# Changes to a nanobody against gluconokinase

Target, gluconokinase: MSMAESQHPSDIGRDKHRDRQSRIVVMGVAGCGKTTIGEMIAARLGAEFRDGDALHPAANIAKMSAGIPLNDDDRWPWLETIGEALGSADGTLIIGCSALKRAYRDHIRKSAGGDVTFIHLVGTRDLITTRMAQRTGHFMPLSLLDSQFASLEPPASDETAIAIDIVKSQSEIVDEAVNALKGQDR

Starting nanobody (VHH): QVQLQESGGGLVQAGGSLRLSCAASGRTSSILSMGWFRQAPGKEREFVATVVVSSGTTVYADFVKGRFTLSRDNAKNMVYLQMNSLKPEDTAVYYCGALASYYWGGDSELRFYWGQGTQVTVSS

Structure prediction before any mutation:
Amino acid sequence: MSMAESQHPSDIGRDKHRDRQSRIVVMGVAGCGKTTIGEMIAARLGAEFRDGDALHPAANIAKMSAGIPLNDDDRWPWLETIGEALGSADGTLIIGCSALKRAYRDHIRKSAGGDVTFIHLVGTRDLITTRMAQRTGHFMPLSLLDSQFASLEPPASDETAIAIDIVKSQSEIVDEAVNALKGQDR
Amino acid sequence: QVQLQESGGGLVQAGGSLRLSCAASGRTSSILSMGWFRQAPGKEREFVATVVVSSGTTVYADFVKGRFTLSRDNAKNMVYLQMNSLKPEDTAVYYCGALASYYWGGDSELRFYWGQGTQVTVSS
Repeated sequence: MSMAESQHPSDIGRDKHRDRQSRIVVMGVAGCGKTTIGEMIAARLGAEFRDGDALHPAANIAKMSAGIPLNDDDRWPWLETIGEALGSADGTLIIGCSALKRAYRDHIRKSAGGDVTFIHLVGTRDLITTRMAQRTGHFMPLSLLDSQFASLEPPASDETAIAIDIVKSQSEIVDEAVNALKGQDR
Repeated sequence: QVQLQESGGGLVQAGGSLRLSCAASGRTSSILSMGWFRQAPGKEREFVATVVVSSGTTVYADFVKGRFTLSRDNAKNMVYLQMNSLKPEDTAVYYCGALASYYWGGDSELRFYWGQGTQVTVSS
């Protein structure tokens, strides 16, 4: 029961915590841990986690299923669906989504109709590559990772966002995220 | 991850019918679509049909022209391709394909999973 963004609590006290709903996106490049960390944060908060890829509209799924890559025009309805899911949730919802560009994050916020806190899992190419080699026997293309780093526009200071370095252990990353979301350890 | 196993291929006379089946196992909850591709010798693999799991929407390649029907048994994670009015040019290896999340490094990404293929041969 808390909003994840840094809402100003200057509410007059009549109804400042009325809809105790936090809208959270865990973001970052491939391999940064969005799904695992997002699920762990959700468990700590008693919240729901959803994989953003599962929210693609049927048209996008059909296009990808026919072997046709998506373009940015295909992404806008998907990002809108993510935002709408966050905005209509009956409590705190955490969605994993790369959300690499500011325009994508802005669209999610607009579609959510309110603040969305982006938790940016920050890692270097070398760290992510090393962790991939340790965790899976299945190689992922480094060209995908390079293209995502090239696309990444880290959240700016005027965005509601929390940057967490993934060099830490998973439990430390989750502790930091939960503390930042509560706003008590500023 | 997701594993796919096809069955139902074989030899059939032109004008005949075959029914292909594909069973999915593993992380089946991550599947967004299931369907079929085919590959004739010397040609590239081409899309045949798919069903979007969330909506039930089916999409068919133009060459199907109503001859093939895709259906899905949601409870069993099975898809079926009923192929009628078969022609010699339908001869190919038919692959079950699924678009699903591939989990790695604490993350996921969308990836196509493929079965091993089942041969369909249509004799004139």

Numbering runs sequentially along each chain and follows no antibody scheme. Every verdict on binding comes from a predicted interface, so structures and outcomes alike are computed, not measured.

One side of the site is the target's glycine-rich loop, V29 to G33, and the helix beginning at K34, with M132 and R135 nearby. The binder's CDR3 lies across this region. The other side runs from target strand residue D51 through the helical surface around I61, M64 and S65, which meets all three CDRs and framework residue F47. Each variant is built on the best design so far, the incumbent, and compared with it.

## S108T

With S108T, the binder is expected to bind about as tightly. In CDR3, S108 hydrogen-bonds to target D51. Threonine keeps that bond and adds packing and hydrogen bonds with target T35. Neighbouring contacts shift both ways, perhaps cancelling out: binder Y103 gains target T35 and T36, while binder W104 loses A30 and G31. Serine stays.

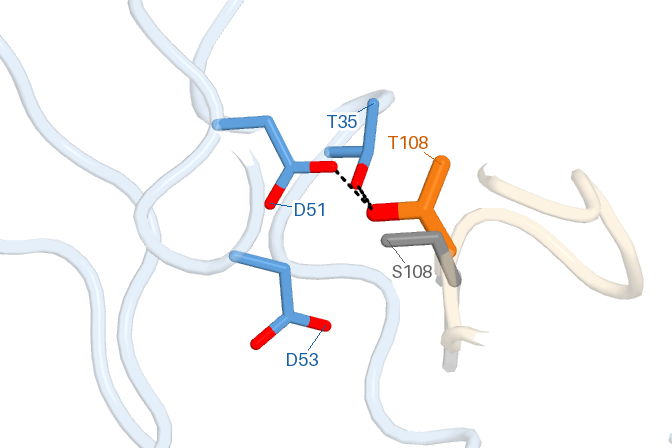
S108T with target T35, D51 and D53, showing the old side chain in gray, the new in orange and target residues in blue. Only one of the repeated predictions is pictured each time, with dashes for its possible hydrogen bonds; a bond that most other predictions lack is treated as absent in the text.

## V52Q and L110P

If we introduce V52Q and L110P, the prediction is much looser binding. In CDR2, V52 rests against target A58, I61 and A62, and glutamine trades this nonpolar patch for a hydrogen bond to the target H56 backbone. Proline keeps L110's contacts with target D53 and M64 but may strain CDR3. Either change could be responsible, and both are dropped.

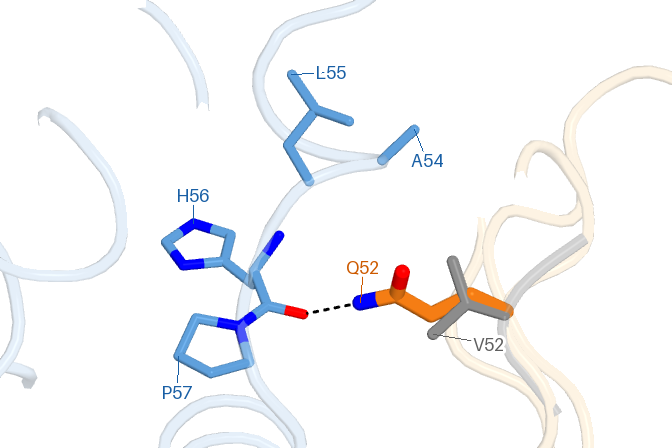
V52Q near target A54, L55, H56 and P57, with the old binder laid onto the new pose.

## G106K

Against the incumbent, G106K is predicted to make a far poorer binder. The backbone of CDR3's G106 hydrogen-bonds to the backbone of target T35 and T36. Lysine exchanges this for a salt bridge to target E39, and binder D107 and S108 lose their bonds to target G33 and D51. Glycine's size and flexibility probably let the loop approach the helix closely, and it is retained.

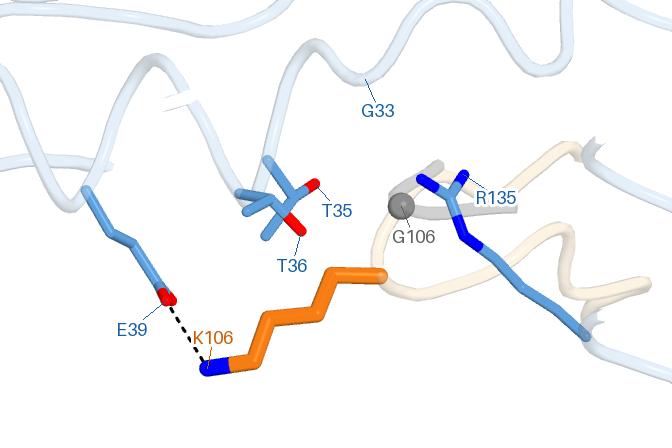
G106K with target G33, T35, T36, E39 and R135.

## F112H

Computationally, the binder carrying F112H compares favorably with the incumbent. F112, late in CDR3, lies against target S65. Histidine preserves that contact and adds a hydrogen bond to the S65 backbone. A ring that also offers a polar partner plausibly suits this exposed main chain. F112H is carried forward.

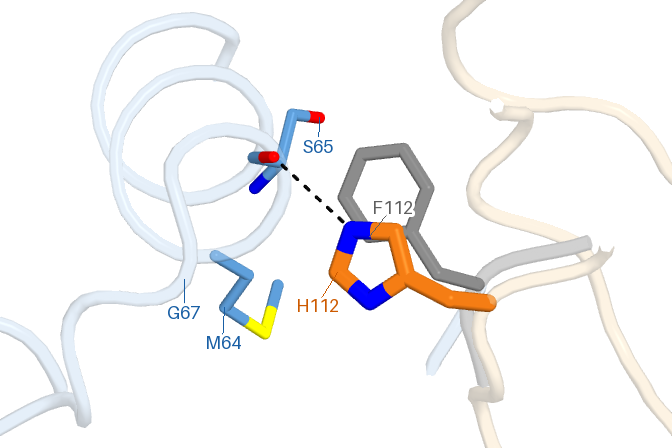
F112H with target M64, S65 and G67.

## S33G

In the model, the S33G variant seems to bind about as strongly as the incumbent. In CDR1, S33 hydrogen-bonds to target S65, whereas glycine only grazes I61 and S65. Binder L99 gains contact with S65, so the bond appears either dispensable or compensated. The incumbent stands.

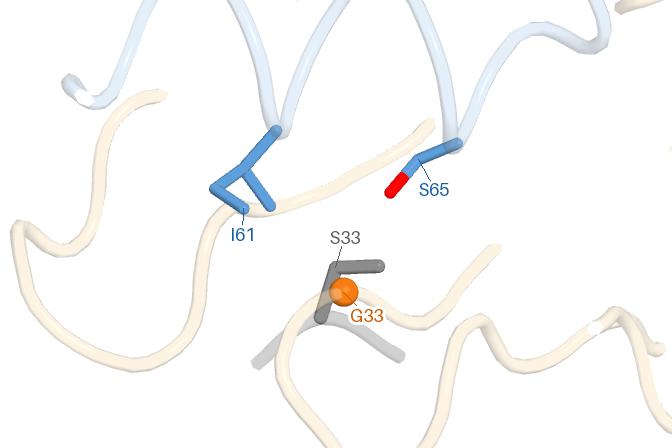
S33G with target I61 and S65.

## D107W

With D107W, the binder is expected to bind far less tightly. CDR3's D107 hydrogen-bonds to the target backbone from G31 to K34 and forms a salt bridge with K34. Loops of this kind cradle anions with their backbone NH groups, which suits a carboxylate. Tryptophan touches the loop and reaches target R131, R135 and I166, but loses those polar bonds. The added surface apparently cannot replace them, and aspartate stays.

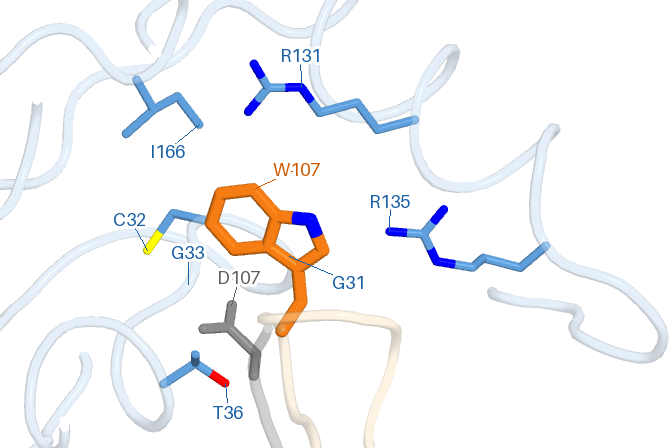
D107W with target G31, C32, G33, R131, R135 and I166.

## T50Q and V52P

If we introduce T50Q and V52P, we see much looser predicted binding. At binder position 50, glutamine keeps threonine's contact with target S65 and adds A62. Proline gives up valine's fit against target A58, I61 and A62, scarcely reaching I61. Losing that patch again is a plausible cause, though the two CDR2 changes are not separated. Neither is kept.

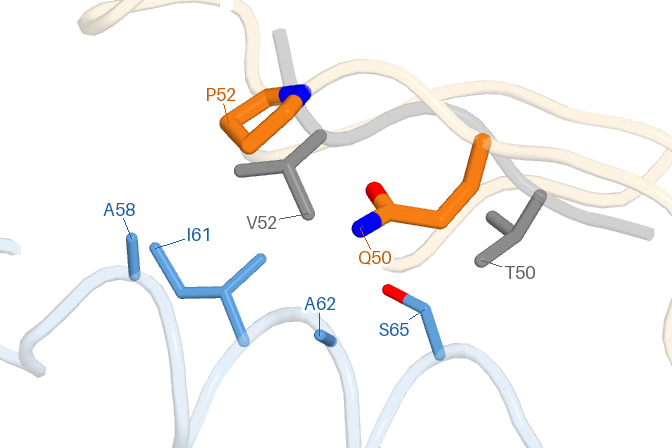
V52P and T50Q with target A58, I61, A62 and S65.

## E109V

Against the incumbent, E109V is predicted to leave binding essentially unchanged. CDR3's E109 sits at the fringe of target A30, D53 and Q148, and valine is similarly peripheral to A30 and L144. Binder G105 gains a backbone hydrogen bond with target G33, without evident benefit. The charge at 109 seems to matter little, and the change is not adopted.

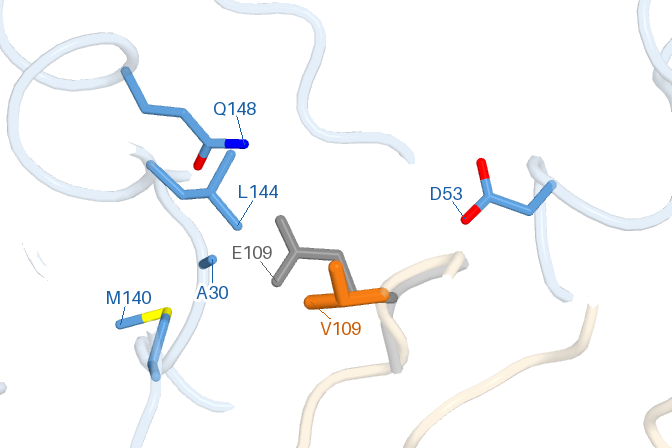
E109V with target A30, D53, L144 and Q148.

## V52I and H112F

Computationally, the binder carrying V52I and H112F compares unfavorably with the incumbent. Isoleucine covers the same target residues as valine: A58, I61 and A62. Restoring phenylalanine removes the hydrogen bond to the target S65 backbone. That reversal of an earlier gain could explain the decline, leaving the effect of isoleucine unknown. V52 and H112 remain.

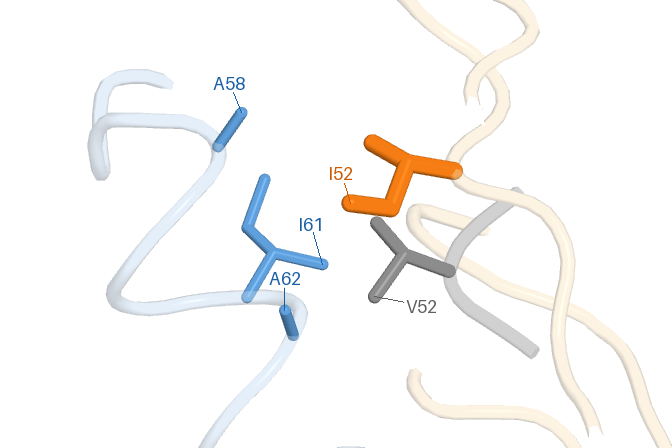
V52I with target A58, I61 and A62.

## L110R

It seems from the prediction that the L110R variant binds less strongly than the incumbent. Arginine keeps this CDR3 leucine's contacts with target D53 and M64 and adds a salt bridge to D53, so the contacts do not explain the loss. Partly burying a charge may cost more than the bridge returns. Leucine stays.

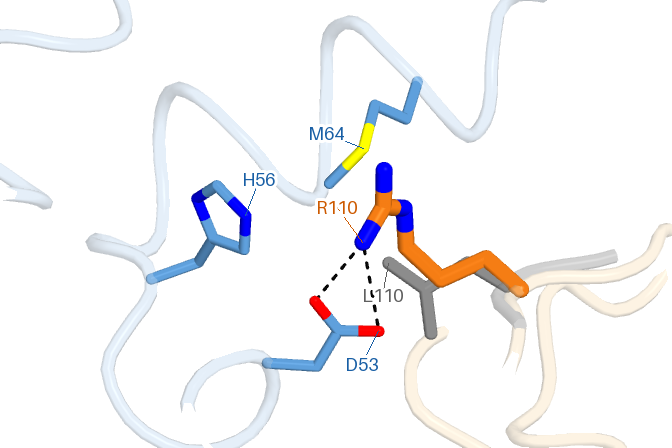
L110R with target D53, H56 and M64.

## W104D

With W104D, the binder is expected to bind roughly as tightly. In CDR3, W104 spreads over target A30, G31, M132 and M140. Aspartate retains only M132 but forms a salt bridge with target R135, while binder Y103 and G105 gain hydrogen bonds to target T36. These polar gains may offset the lost packing and a lost bond between binder S108 and target D51. The incumbent keeps tryptophan.

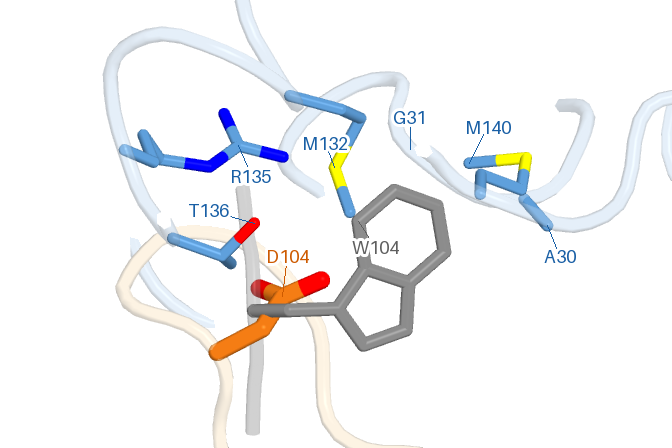
W104D with target A30, G31, M132, R135 and M140.

## S33T

If we introduce S33T, we can expect much looser binding. Threonine keeps the hydrogen bond to target S65 and presses against that residue, but binder T50 loses contact with S65 and binder V52 with target A58. Since glycine is tolerated here, the likely problem is bulk: the extra methyl group may hold CDR2 away from the helix. The change is dropped.

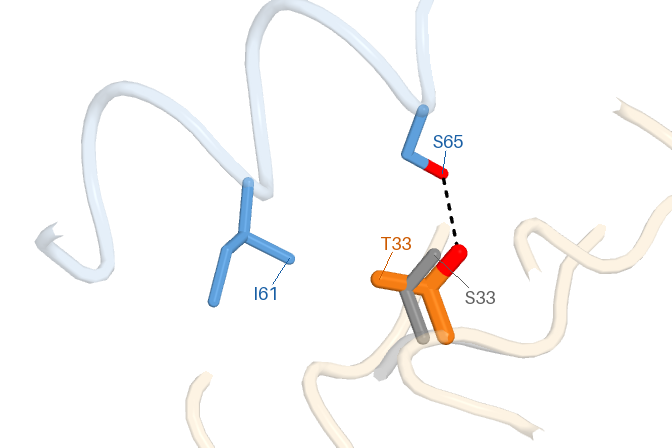
S33T with target I61 and S65.

## L32Y

Against the incumbent, L32Y is predicted to make a better binder. In CDR1, L32 contacts target I61. Tyrosine keeps I61, extends to target D53 and A54, and hydrogen-bonds to the A54 backbone. Its longer reach and polar tip probably suit this mixed surface. L32Y joins F112H in the incumbent.

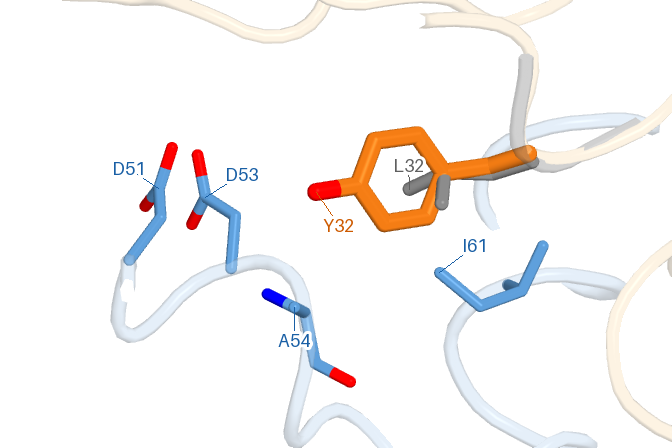
L32Y with target D51, D53, A54 and I61.

## W104T and L110N

Computationally, the binder carrying W104T and L110N compares very unfavorably with the incumbent. Beforehand, W104 lies against target A30, M132 and M140, and L110 against D53 and M64. The variant cannot be placed reliably on the target, so its contacts are unknown. Removing both hydrophobic side chains may leave CDR3 poorly supported, although W104D suggests tryptophan itself is replaceable. Neither change is kept.

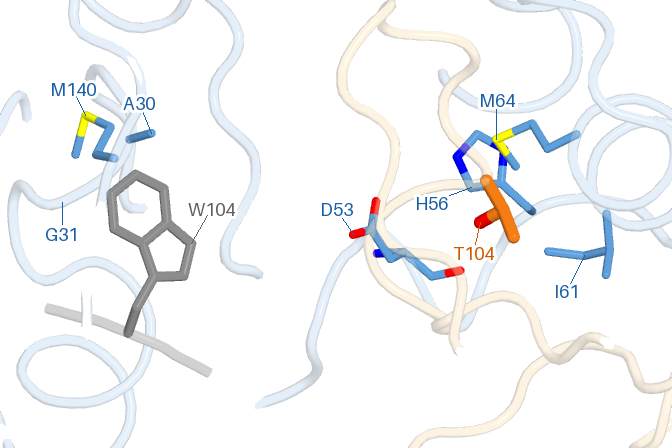
W104T near target A30, G31 and M140, with the variant laid onto the earlier design's pose.

## S108T alongside Y32 and H112

On this background, the modelled S108T variant seems to bind about as strongly as the incumbent. Threonine again preserves the bond to target D51 and adds packing and hydrogen bonds with target T35. This time no contacts are lost elsewhere, which suggests that the additions are simply worth little. Serine stays.

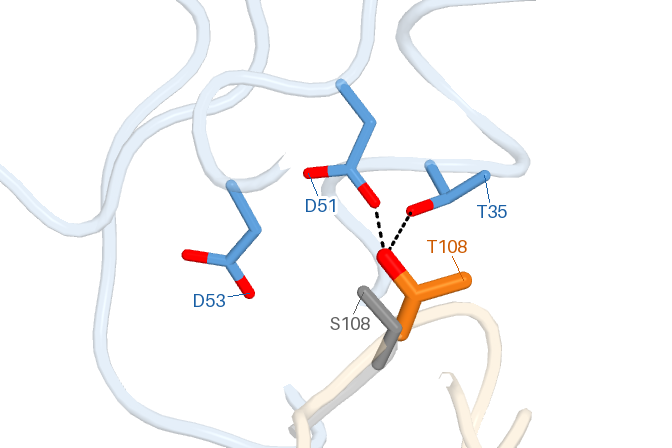
S108T with target T35, D51 and D53.

## Y102A and E109I

With Y102A and E109I, the binder is expected to bind more tightly. Y102 only skims target G137 to F139, whereas alanine settles against F139. Position 109 remains marginal, with glutamate brushing target L144 and isoleucine brushing A30. Binder W104 also gains target F139, and binder D107 gains A30. A smaller residue at 102 may let CDR3 sit closer, but neither change is tested alone. Both are carried forward.

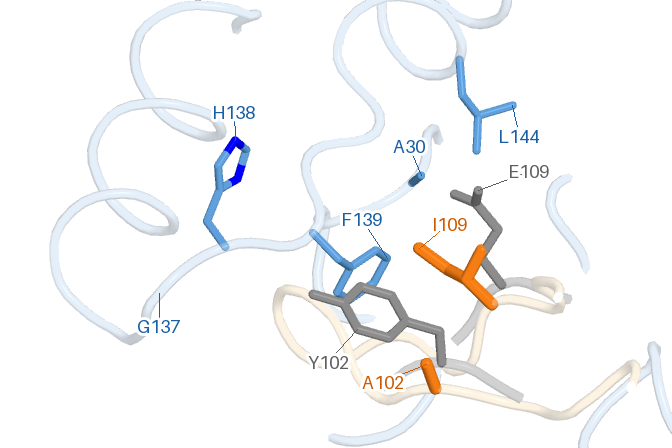
E109I and Y102A with target A30, G137, H138, F139 and L144.

## S55N and G105H

If we introduce S55N and G105H, predicted binding holds steady. In CDR2, position 55 hardly reaches target A58 with either side chain. In CDR3, histidine exchanges G105's backbone bond with target G33 for contact with M132 and R135, while binder W104 loses target I128. The trade appears roughly even, and neither change is adopted.

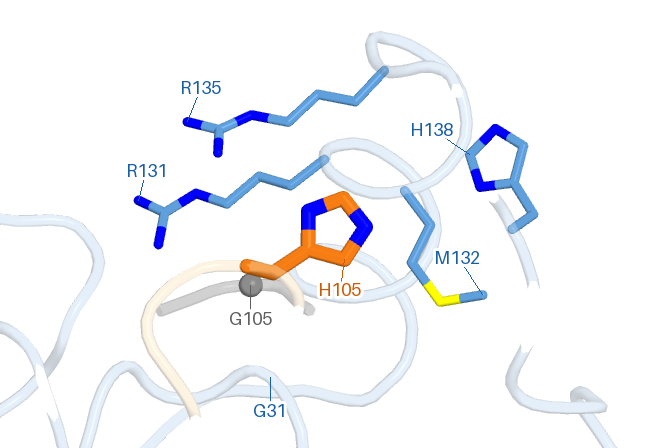
G105H with target G31, R131, M132, R135 and H138.

## The resulting design

The best design carries L32Y, Y102A, E109I and F112H. It is predicted to bind far better than the starting nanobody, and its interface is modelled with confidence.

Final sequence: QVQLQESGGGLVQAGGSLRLSCAASGRTSSIYSMGWFRQAPGKEREFVATVVVSSGTTVYADFVKGRFTLSRDNAKNMVYLQMNSLKPEDTAVYYCGALASAYWGGDSILRHYWGQGTQVTVSS

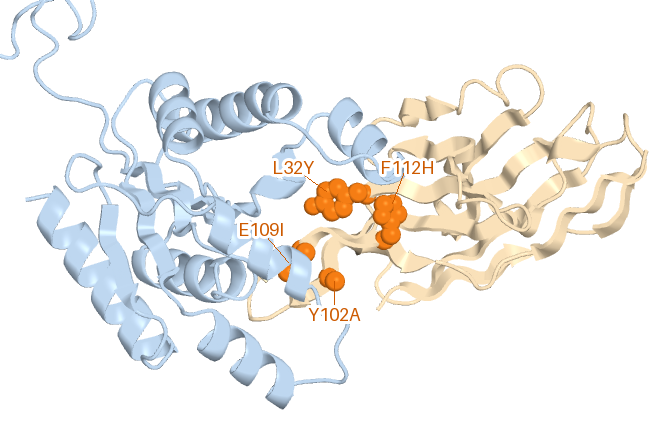
The whole final complex, with the target in pale blue, the binder in pale orange and side chains that differ from the start as orange spheres.

## What this target wants from a binder

At the target's glycine-rich loop, the predictions favor an aspartate at binder position 107, meeting the backbone and K34, with glycine at 106 allowing close main-chain contact. Replacing these with tryptophan and lysine, respectively, is heavily penalized despite the new contacts each makes.

On the helical surface, they favor rings that both pack and hydrogen-bond: tyrosine at binder 32 and histidine at 112, although the tyrosine's bond is not seen in the final model. Binder position 33 should stay as small as serine or glycine. Valine at 52 and leucine at 110 are the best-supported choices against target I61 and M64, with the caveat that position 52 is only ever changed in pairs.

Alanine at binder 102 and isoleucine at 109 are favored together. Position 108 accepts serine or threonine, and 104 accepts either tryptophan's packing or aspartate's salt bridge. The predictions argue against threonine at 33, arginine at 110, and paired changes that put proline or polar residues at 52 or 110. An added contact is worth pursuing mainly where it leaves the existing fit intact.